# Substitutions in a minibinder against a PASTA domain protein

The starting design is an 80-residue minibinder of three helices, set against a PASTA domain-containing protein from Micromonosporaceae.

Target sequence: MAGIGAIVGGDSTPEASAKPSAQAVAAPAVTSVAPTTPVAPTTTAASPTAPVTTAPVPPPAPTTVVMPNLVGMNAAVAEDKLKQLGLTNIRFGSQDPNDTFVVLPQNWTVTKQSHKKGTKVGLDELVVLTCTKQR

Starting design: SLRERNRRFVRESSAGLVEQFEELTAGTDDVGEWLGIRARFVRNANDDLGLAPPSRRPLYYRLQRVTLRRIDRIIARRAQ

Co-folded model of the target and the binder:
């Protein structure tokens, strides 16, 4: 089994993890903006609303969800359920005095939830699940 | 892909842990208490790592490292 690691190194430089995006990030505003010269297409740029109006507009996505009952659930399962509903701002709290951080929610059980079941909650709204460590 | 799921897991879970740190420290301006709460995070994380299967430990260690880096940035910023 031949070791070929040294030869491959020039191929896949880990610089991809470097800040290539940082270099690109600085430029994008410059490159895309110049076409503002078409700003003067008074010829037809007063684009009729028809192109927008003719396309069926899908209904807006809901911006709230109804809070389920999470009490008694494994905290990882509860988090996954909330994420499936579209909630993105989920925080765990511990009711245990010496285990203050819920590090791996799969080791914890939800005992309280900040929003009662049945309450409408915005997708960006903070939801706090109070948990106790499983034995 | 698995790599992307793991990076997302670490990113999201560390953000939640940082928020727990911010909540726990919101009632104090005492650096000693912030460092004590940081030490509790390390202890709680080590306990959970000890329960993890060996195949999952590198992921959870990365979670701990990323979270500590962020906590230390917060402490440093507050101490300015």
């Amino acid at each position: 089994m031949a070791g070929i690691g040294a030869i491959v190194g020039g191929d896949s430089t880990p610089e991809a993890s470097a800040k290539p995006s940082a270099q690109a990030v600085a430029a994008p505003a410059v490159t895309s903006v110049a076409p503002t010269t078409p700003v003067a297409p008074t010829t037809t740029a007063a684009s009729p609303t028809a192109p927008v109006t003719t396309a069926p507009v899908p209904p807006p996505a809901p911006t709230t969800v109804v809070m389920p009952n999470l009490v008694g659930m494994n905290a990882a399962v509860a988090e996954d359920k909330l994420k499936q509903l579209g909630l993105t701002n989920i925080r765990f709290g511990s009711q245990d005095p010496n285990d203050t951080f819920v590090v791996l929610p799969q080791n914890w059980t939800v005992t309280k939830q900040s929003h009662k079941k049945g309450t409408k909650v915005g997708l960006d709204e903070l939801v706090v699940l109070t948990c106790t460590k499983q034995r | 892909s698995l790599r992307e799921r793991n990076r997302r897991f670490v990113r999201e879970s560390s953000a939640g842990l940082v928020e727990q740190f911010e909540e726990l420290t919101a009632g104090t301006d005492d650096v000693g208490e912030w460092l004590g709460i940081r030490a509790r995070f390390v202890r709680n994380a080590n306990d959970d790592l000890g329960l993890a299967p060996p195949s999952r430990r590198p992921l959870y260690y990365r979670l701990q490292r990323v979270t500590l880096r962020r906590i230390d940035r917060i402490i440093a910023r507050r101490a300015q």

All structures here are computed, and every verdict on binding comes from prediction rather than measurement.

The binder sits mainly on a target loop running from N98 to L104. Helices 1 and 2 gather hydrophobic side chains around target F101 and V103, while binder Q20, N44 and D48 hydrogen-bond to the loop's backbone. Helix 3 reaches target L104 and Q106, and glutamates on helix 1 pair with target K83 and R91.

Each variant is made from the best design so far, the incumbent, and compared with it. Substitutions always refer to the binder.

## L24T + N44Y

L24 in helix 1 rests against target T100 and F101. N44 in helix 2 hydrogen-bonds to their backbone and to target D99. The modelled interface after these substitutions is plausibly far less stable.

No reliable binding pose emerges. Lost packing and lost hydrogen bonds could both contribute, but their effects cannot be separated here.

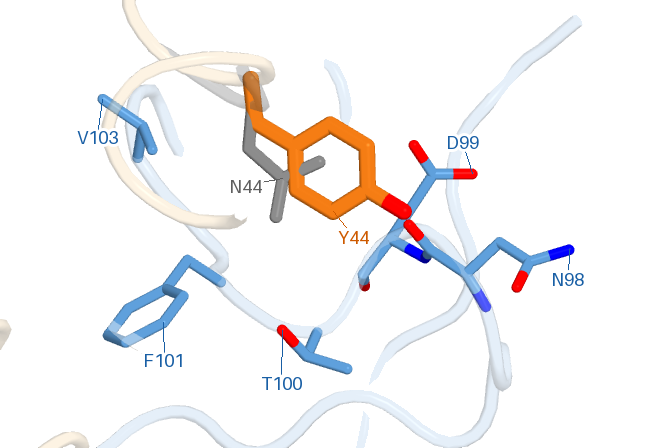
N44Y overlaid on the incumbent's pose, with the old side chain gray, the new one orange, and target N98 to F101 and V103 blue. Dashes in these pictures mark polar contacts in a single prediction; the text counts only contacts that most of the models share.

## F41S + D47P

In helix 2, F41 lies against target F101 and V103, and D47 sits near the like charge of target D99. Binding of this variant is expected to fall sharply relative to the incumbent.

Its position on the target is uncertain. Any relief of repulsion is probably outweighed, since serine gives up a large hydrophobic surface and proline tends to disrupt helices.

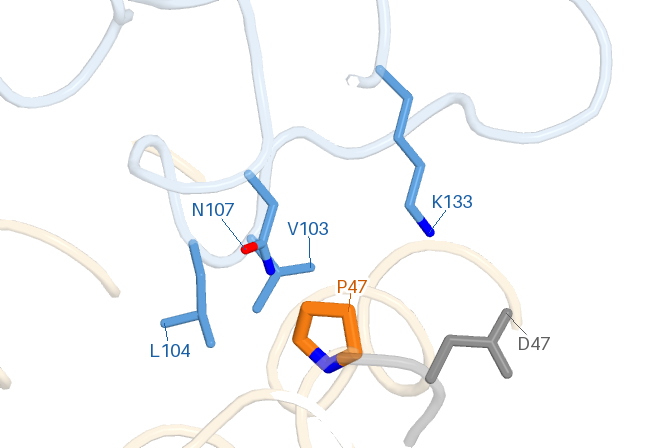
D47P overlaid on the incumbent's pose, with target V103, L104, N107 and K133.

## D48H + L51Y

D48 in helix 2 touches target V103 and hydrogen-bonds to target N107 and the L104 backbone. Nearby, binder L51 only grazes target N107. Introducing both substitutions greatly decreases predicted affinity.

The variant cannot be placed with confidence. The new rings may crowd a site that suits a small hydrogen-bond acceptor.

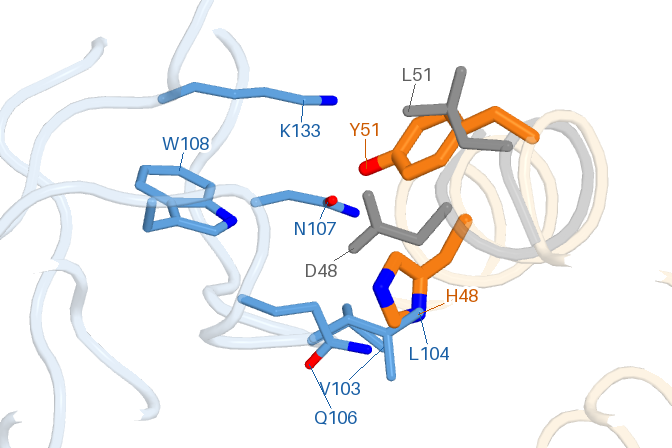
D48H + L51Y overlaid on the incumbent's pose, near target V103, L104, N107 and W108.

## E12W + F41Q + Y60F

E12 in helix 1 forms a salt bridge with target K83, and F41 covers target F101 and V103. Y60 in helix 3 meets target L104 and hydrogen-bonds to target Q106. The variant's predicted grip loosens greatly.

There is no dependable pose to inspect. Both variants that make position 41 polar fare badly, which suggests a need for hydrophobic bulk, although neither isolates that change.

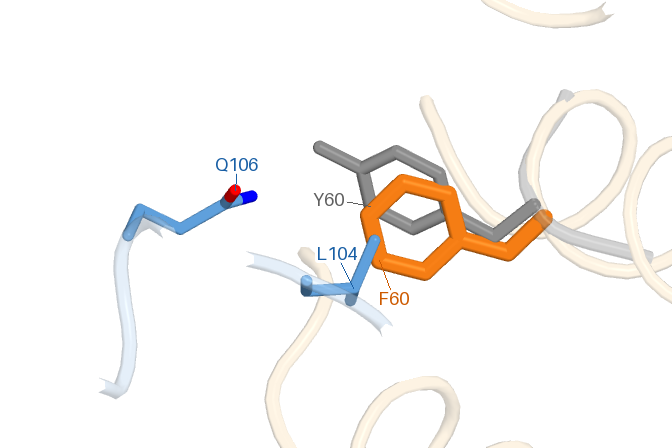
Y60F overlaid on the incumbent's pose, beside target L104 and Q106.

## Q20V + I37F + N44K

Q20 in helix 1 and I37 in helix 2 both touch target F101. Q20 also bonds to the backbone of target V102, as N44 does to that of target T100 and F101. The computed interface is plausibly much less stable after these changes.

No convincing complex results. Replacing both amides may deprive the target backbone of its hydrogen-bond partners.

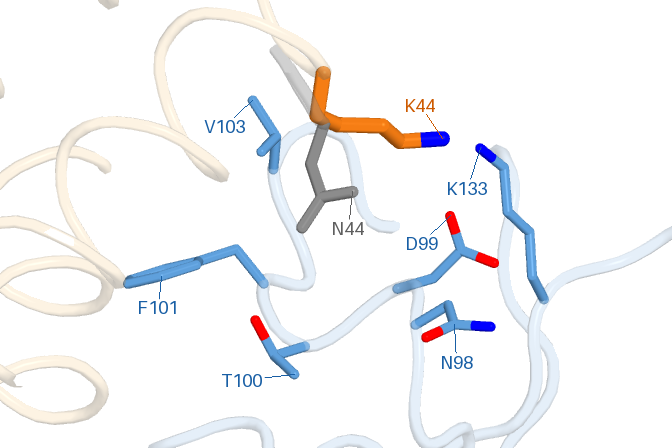
N44K overlaid on the incumbent's pose, near target N98, D99, T100 and F101.

## L49I

L49 in helix 2 has no lasting contact with the target. With isoleucine there, binding is expected to increase greatly, and this variant becomes the incumbent.

I49 only brushes target L104, while its neighbour D48 gains packing against target N107. These small changes do not fully explain so large a gain. The differently branched side chain may help seat this part of the helix against the loop.

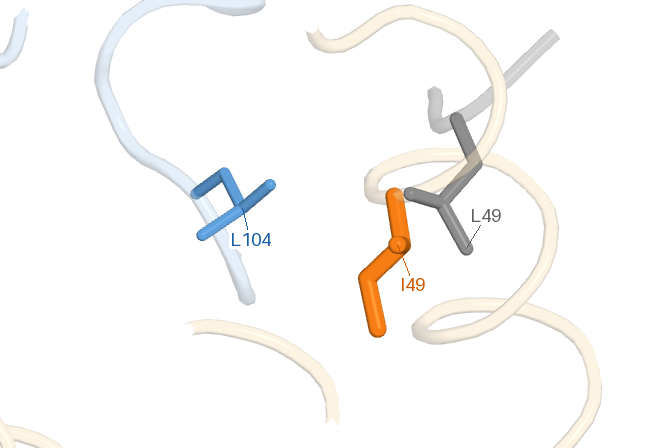
L49I beside target L104.

## N44A + R56Q

In the incumbent, N44 hydrogen-bonds to target D99 and to the backbone of target N98, T100 and F101. R56 in helix 3 makes no steady contact. Introducing this pair decreases predicted affinity.

A44 merely skims target F101 and V103, and binder D48 loses a bond to the target V103 backbone. Alanine's lack of a polar group is the likelier cause, though R56Q is not tested alone.

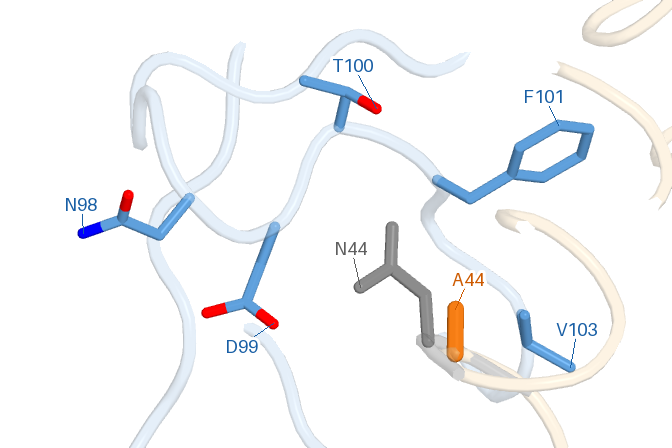
N44A with target N98 to F101 and V103.

## E19A + I37Y

E19 in helix 1 forms a salt bridge with target R91, and I37 leans on target F101. The predicted grip tightens markedly, and both substitutions are carried forward.

A19 now packs against target R91, and Y37 spans target T100 and F101. The broader aromatic side chain may cover the loop better, but the credit belongs to the pair. Binder N44 loses its hydrogen bond to target D99, so that bond appears dispensable.

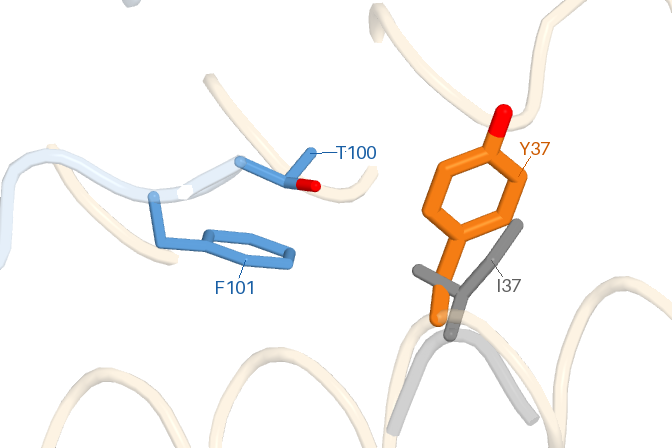
I37Y beside target T100 and F101.

## D48M

D48 now hydrogen-bonds to the backbone of target V103 and L104 and to target N107 and W108, and forms a salt bridge with target K133. With methionine in its place, the modelled interface is plausibly far less stable.

This single change leaves no trustworthy pose. The likely reason is that methionine supplies neither the charge nor the strong hydrogen-bond acceptors of a carboxylate.

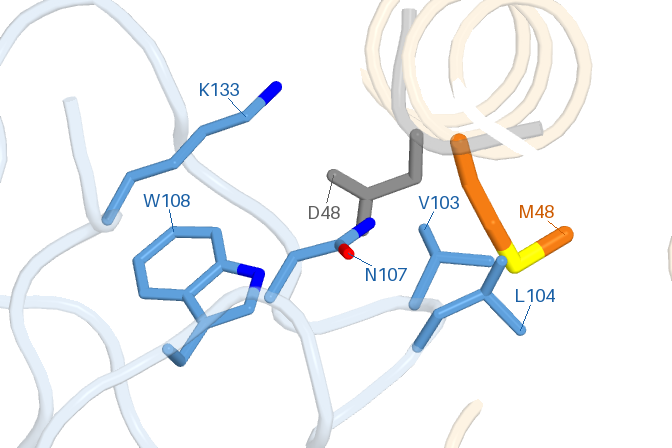
D48M overlaid on the incumbent's pose, with target V103, L104, N107, W108 and K133.

## N44K

N44 rests on target D99 and bonds to the backbone of target N98, T100 and F101. With lysine there, binding is expected to drop far below the incumbent's.

K44 gains a salt bridge with target D99 and keeps the backbone bond to N98, but loses those to T100 and F101. An attractive charge pair seems a poor exchange for an amide that both donates and accepts hydrogen bonds.

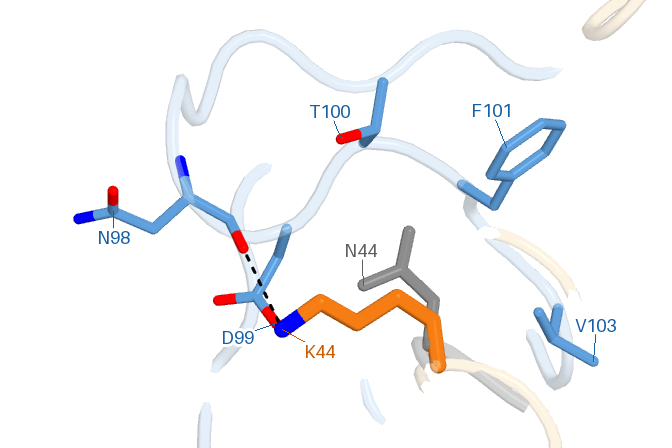
N44K with target N98 to F101 and V103.

## N44Y

The same asparagine, bonded along the target loop's backbone, now becomes tyrosine. Introducing this substitution greatly decreases predicted affinity.

Y44 lies along target N98 to F101, yet retains a backbone bond only to N98. Binder Y37, R40 and D48 also lose contacts. Together with the alanine and lysine variants, this suggests that the site rewards a precise polar fit more than added surface.

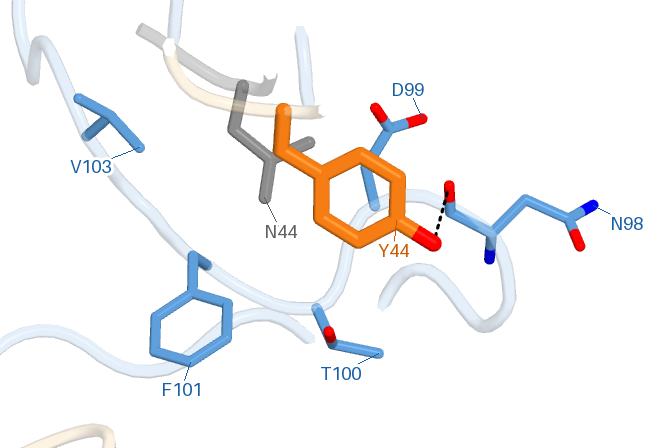
N44Y with target N98 to F101 and V103.

## N44K + A45F + D48T

In helix 2, N44 and D48 hold the target loop's backbone, and A45 between them sits against target V103. The variant's modelled grip loosens severely.

No pose can be assigned with confidence, consistent with the single substitutions at positions 44 and 48. Phenylalanine may add crowding, but its share is unknown.

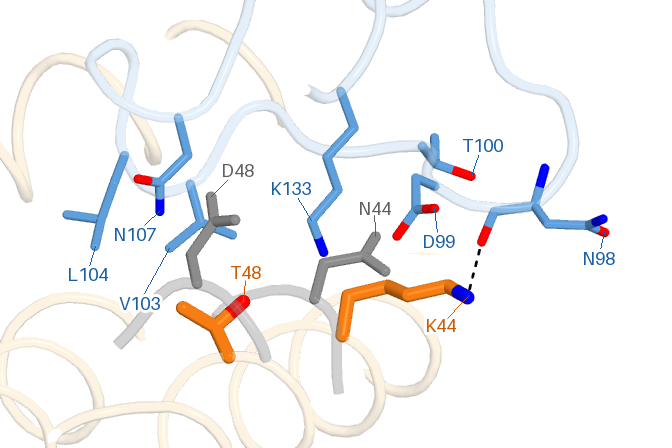
D48T and N44K near target N98, D99, V103, L104, N107 and K133.

## E23A + R40S + N46D

E23 in helix 1 forms a salt bridge with target R91. In helix 2, R40 touches target F101, while N46 has no steady partner on the target. The computed interface is plausibly more stable, and all three substitutions pass into the new incumbent.

A23 packs against target R91, S40 still touches target F101, and D46 stays out of contact. These contacts do not explain the gain, though a salt bridge to target R91 again appears unnecessary.

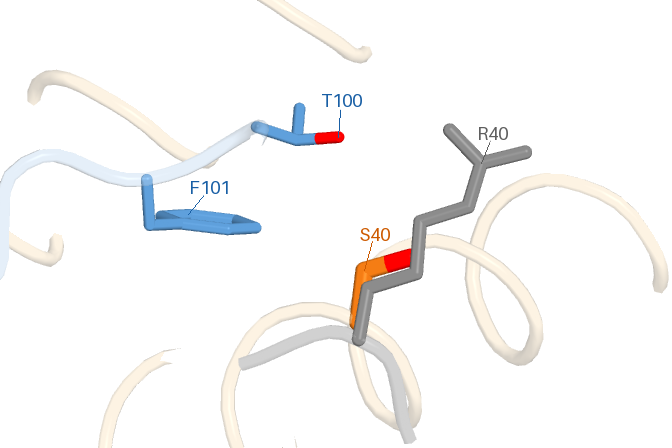
R40S beside target T100 and F101.

## A23W

A23 lies against target R91. With tryptophan there, binding is expected to decrease relative to the incumbent.

The binder shifts, W23 makes only glancing contact with target F92, and binder Q20 loses its packing on that residue. The large ring probably cannot fit where alanine does.

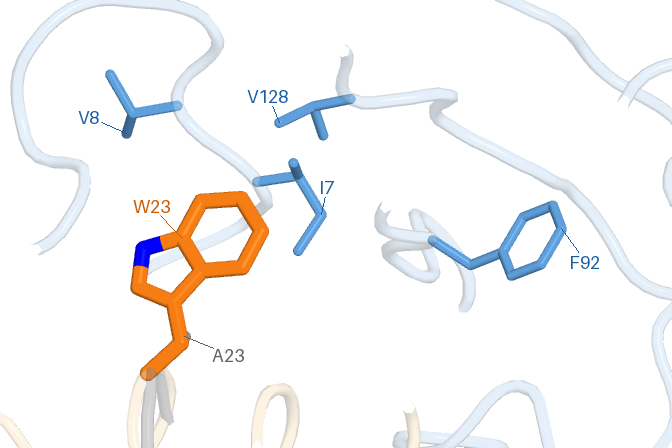
A23W, with the incumbent overlaid on the variant's pose, near target I7, V8, F92 and V128.

## A23D + N44R + D48A

A23 touches target R91, while N44 and D48 supply hydrogen bonds along the target loop. Introducing the three substitutions sharply lowers predicted affinity.

The binder adopts a different pose. D23 has no steady contact, R44 pairs with target E79, and A48 meets target F101. Losing both polar anchors probably frees the helix from its register on the loop, and the new contacts do not compensate.

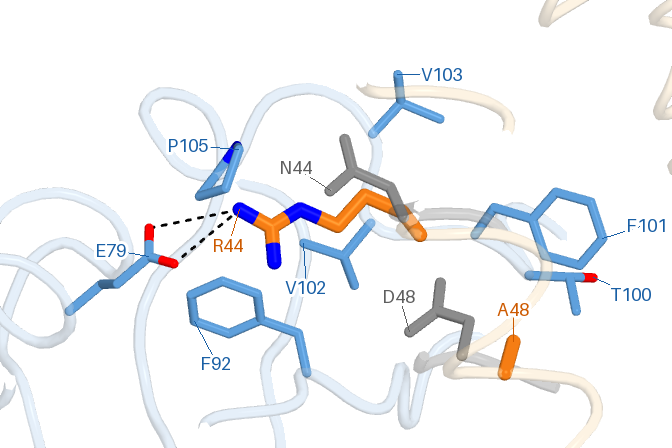
N44R and D48A, with the incumbent overlaid on the variant's pose, near target E79, F92 and T100 to V103.

## E12G + R43L

E12 pairs with target K83, whereas R43 in helix 2 has no regular contact. The predicted grip neither tightens nor loosens appreciably, so the incumbent stays.

The pose shifts, and neither new residue engages the target steadily. The lost salt bridge seems to contribute little, as is common for charge pairs exposed to water.

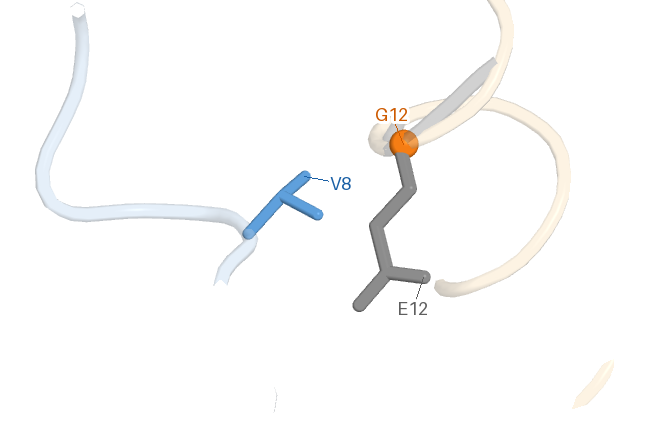
E12G, with the incumbent overlaid on the variant's pose and target V8 drawn.

## S40R + A45S

S40 touches target F101, and A45 touches target V103. After these substitutions the modelled interface is plausibly about as stable as before, and neither is kept.

In a shifted pose, R40 contacts target T100 and F101 and hydrogen-bonds to T100, while S45 still meets target V103. Both positions seem to tolerate these residues, although opposing effects could cancel.

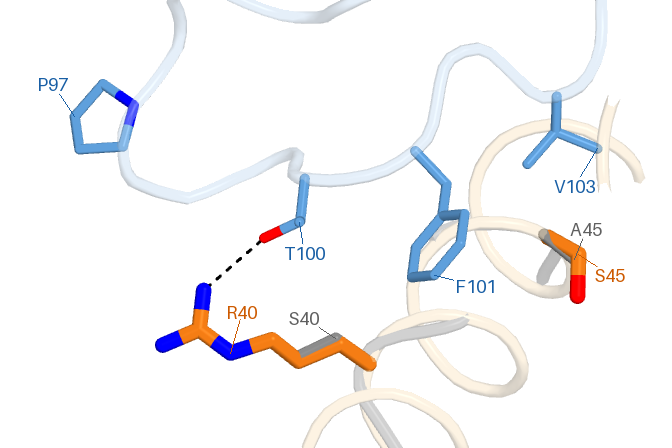
S40R + A45S with target P97, T100, F101 and V103.

## E12P + Q20V + Y60F

E12 pairs with target K83. Q20 nestles against target F92, F101 and V102 and bonds to the V102 backbone, while Y60 touches target L104 and bonds to target Q106. Binding of this variant is expected to decrease greatly.

The binder shifts, and P12 has no steady contact. V20 touches target R91 and F101, and F60 stays on target L104, but neither keeps its predecessor's hydrogen bond. Since E12G + R43L tolerates losing the salt bridge, the missing hydrogen bonds or proline's strain on helix 1 are likelier causes.

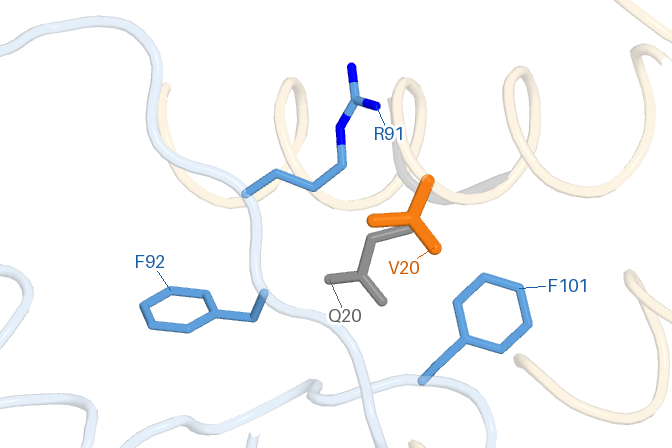
Q20V, with the incumbent overlaid on the variant's pose, near target R91, F92 and F101.

## E19A + E23A + I37Y + R40S + N46D + L49I

The best design of the series carries these six substitutions. Its interface is modelled with confidence, and it is predicted to bind far better than the starting design.

Final design: SLRERNRRFVRESSAGLVAQFEALTAGTDDVGEWLGYRASFVRNADDDIGLAPPSRRPLYYRLQRVTLRRIDRIIARRAQ

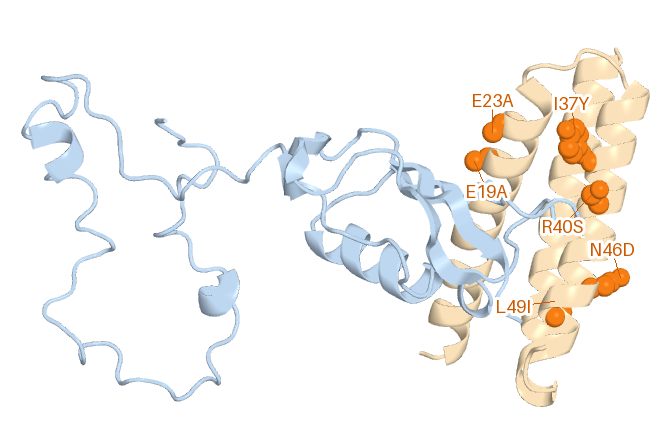
The final complex, with the target pale blue, the binder pale orange, and side chains that differ from the start as orange spheres.

## What this target wants from a binder

The predictions favor short polar side chains matched to the backbone of the target's N98 to L104 loop. Asparagine at binder position 44 and aspartate at 48 have the clearest support, with isoleucine preferred over leucine at 49. Binder Q20 and Y60 add hydrogen bonds that appear worth keeping, though they are changed only alongside other residues.

Around these bonds, the favored designs cover target F101 and V103 with binder L17, F21, L24, Y37 and F41, and keep position 45 small. Alanines at binder positions 19 and 23 suffice against target R91, and position 40 accepts serine or arginine.

The predictions disfavor a bulky ring at position 23 and, on less direct evidence, a polar residue at 41 or proline within the helices. Above all, they disfavor trading the bonds that binder N44 and D48 make to the target backbone for a new salt bridge or a larger side chain.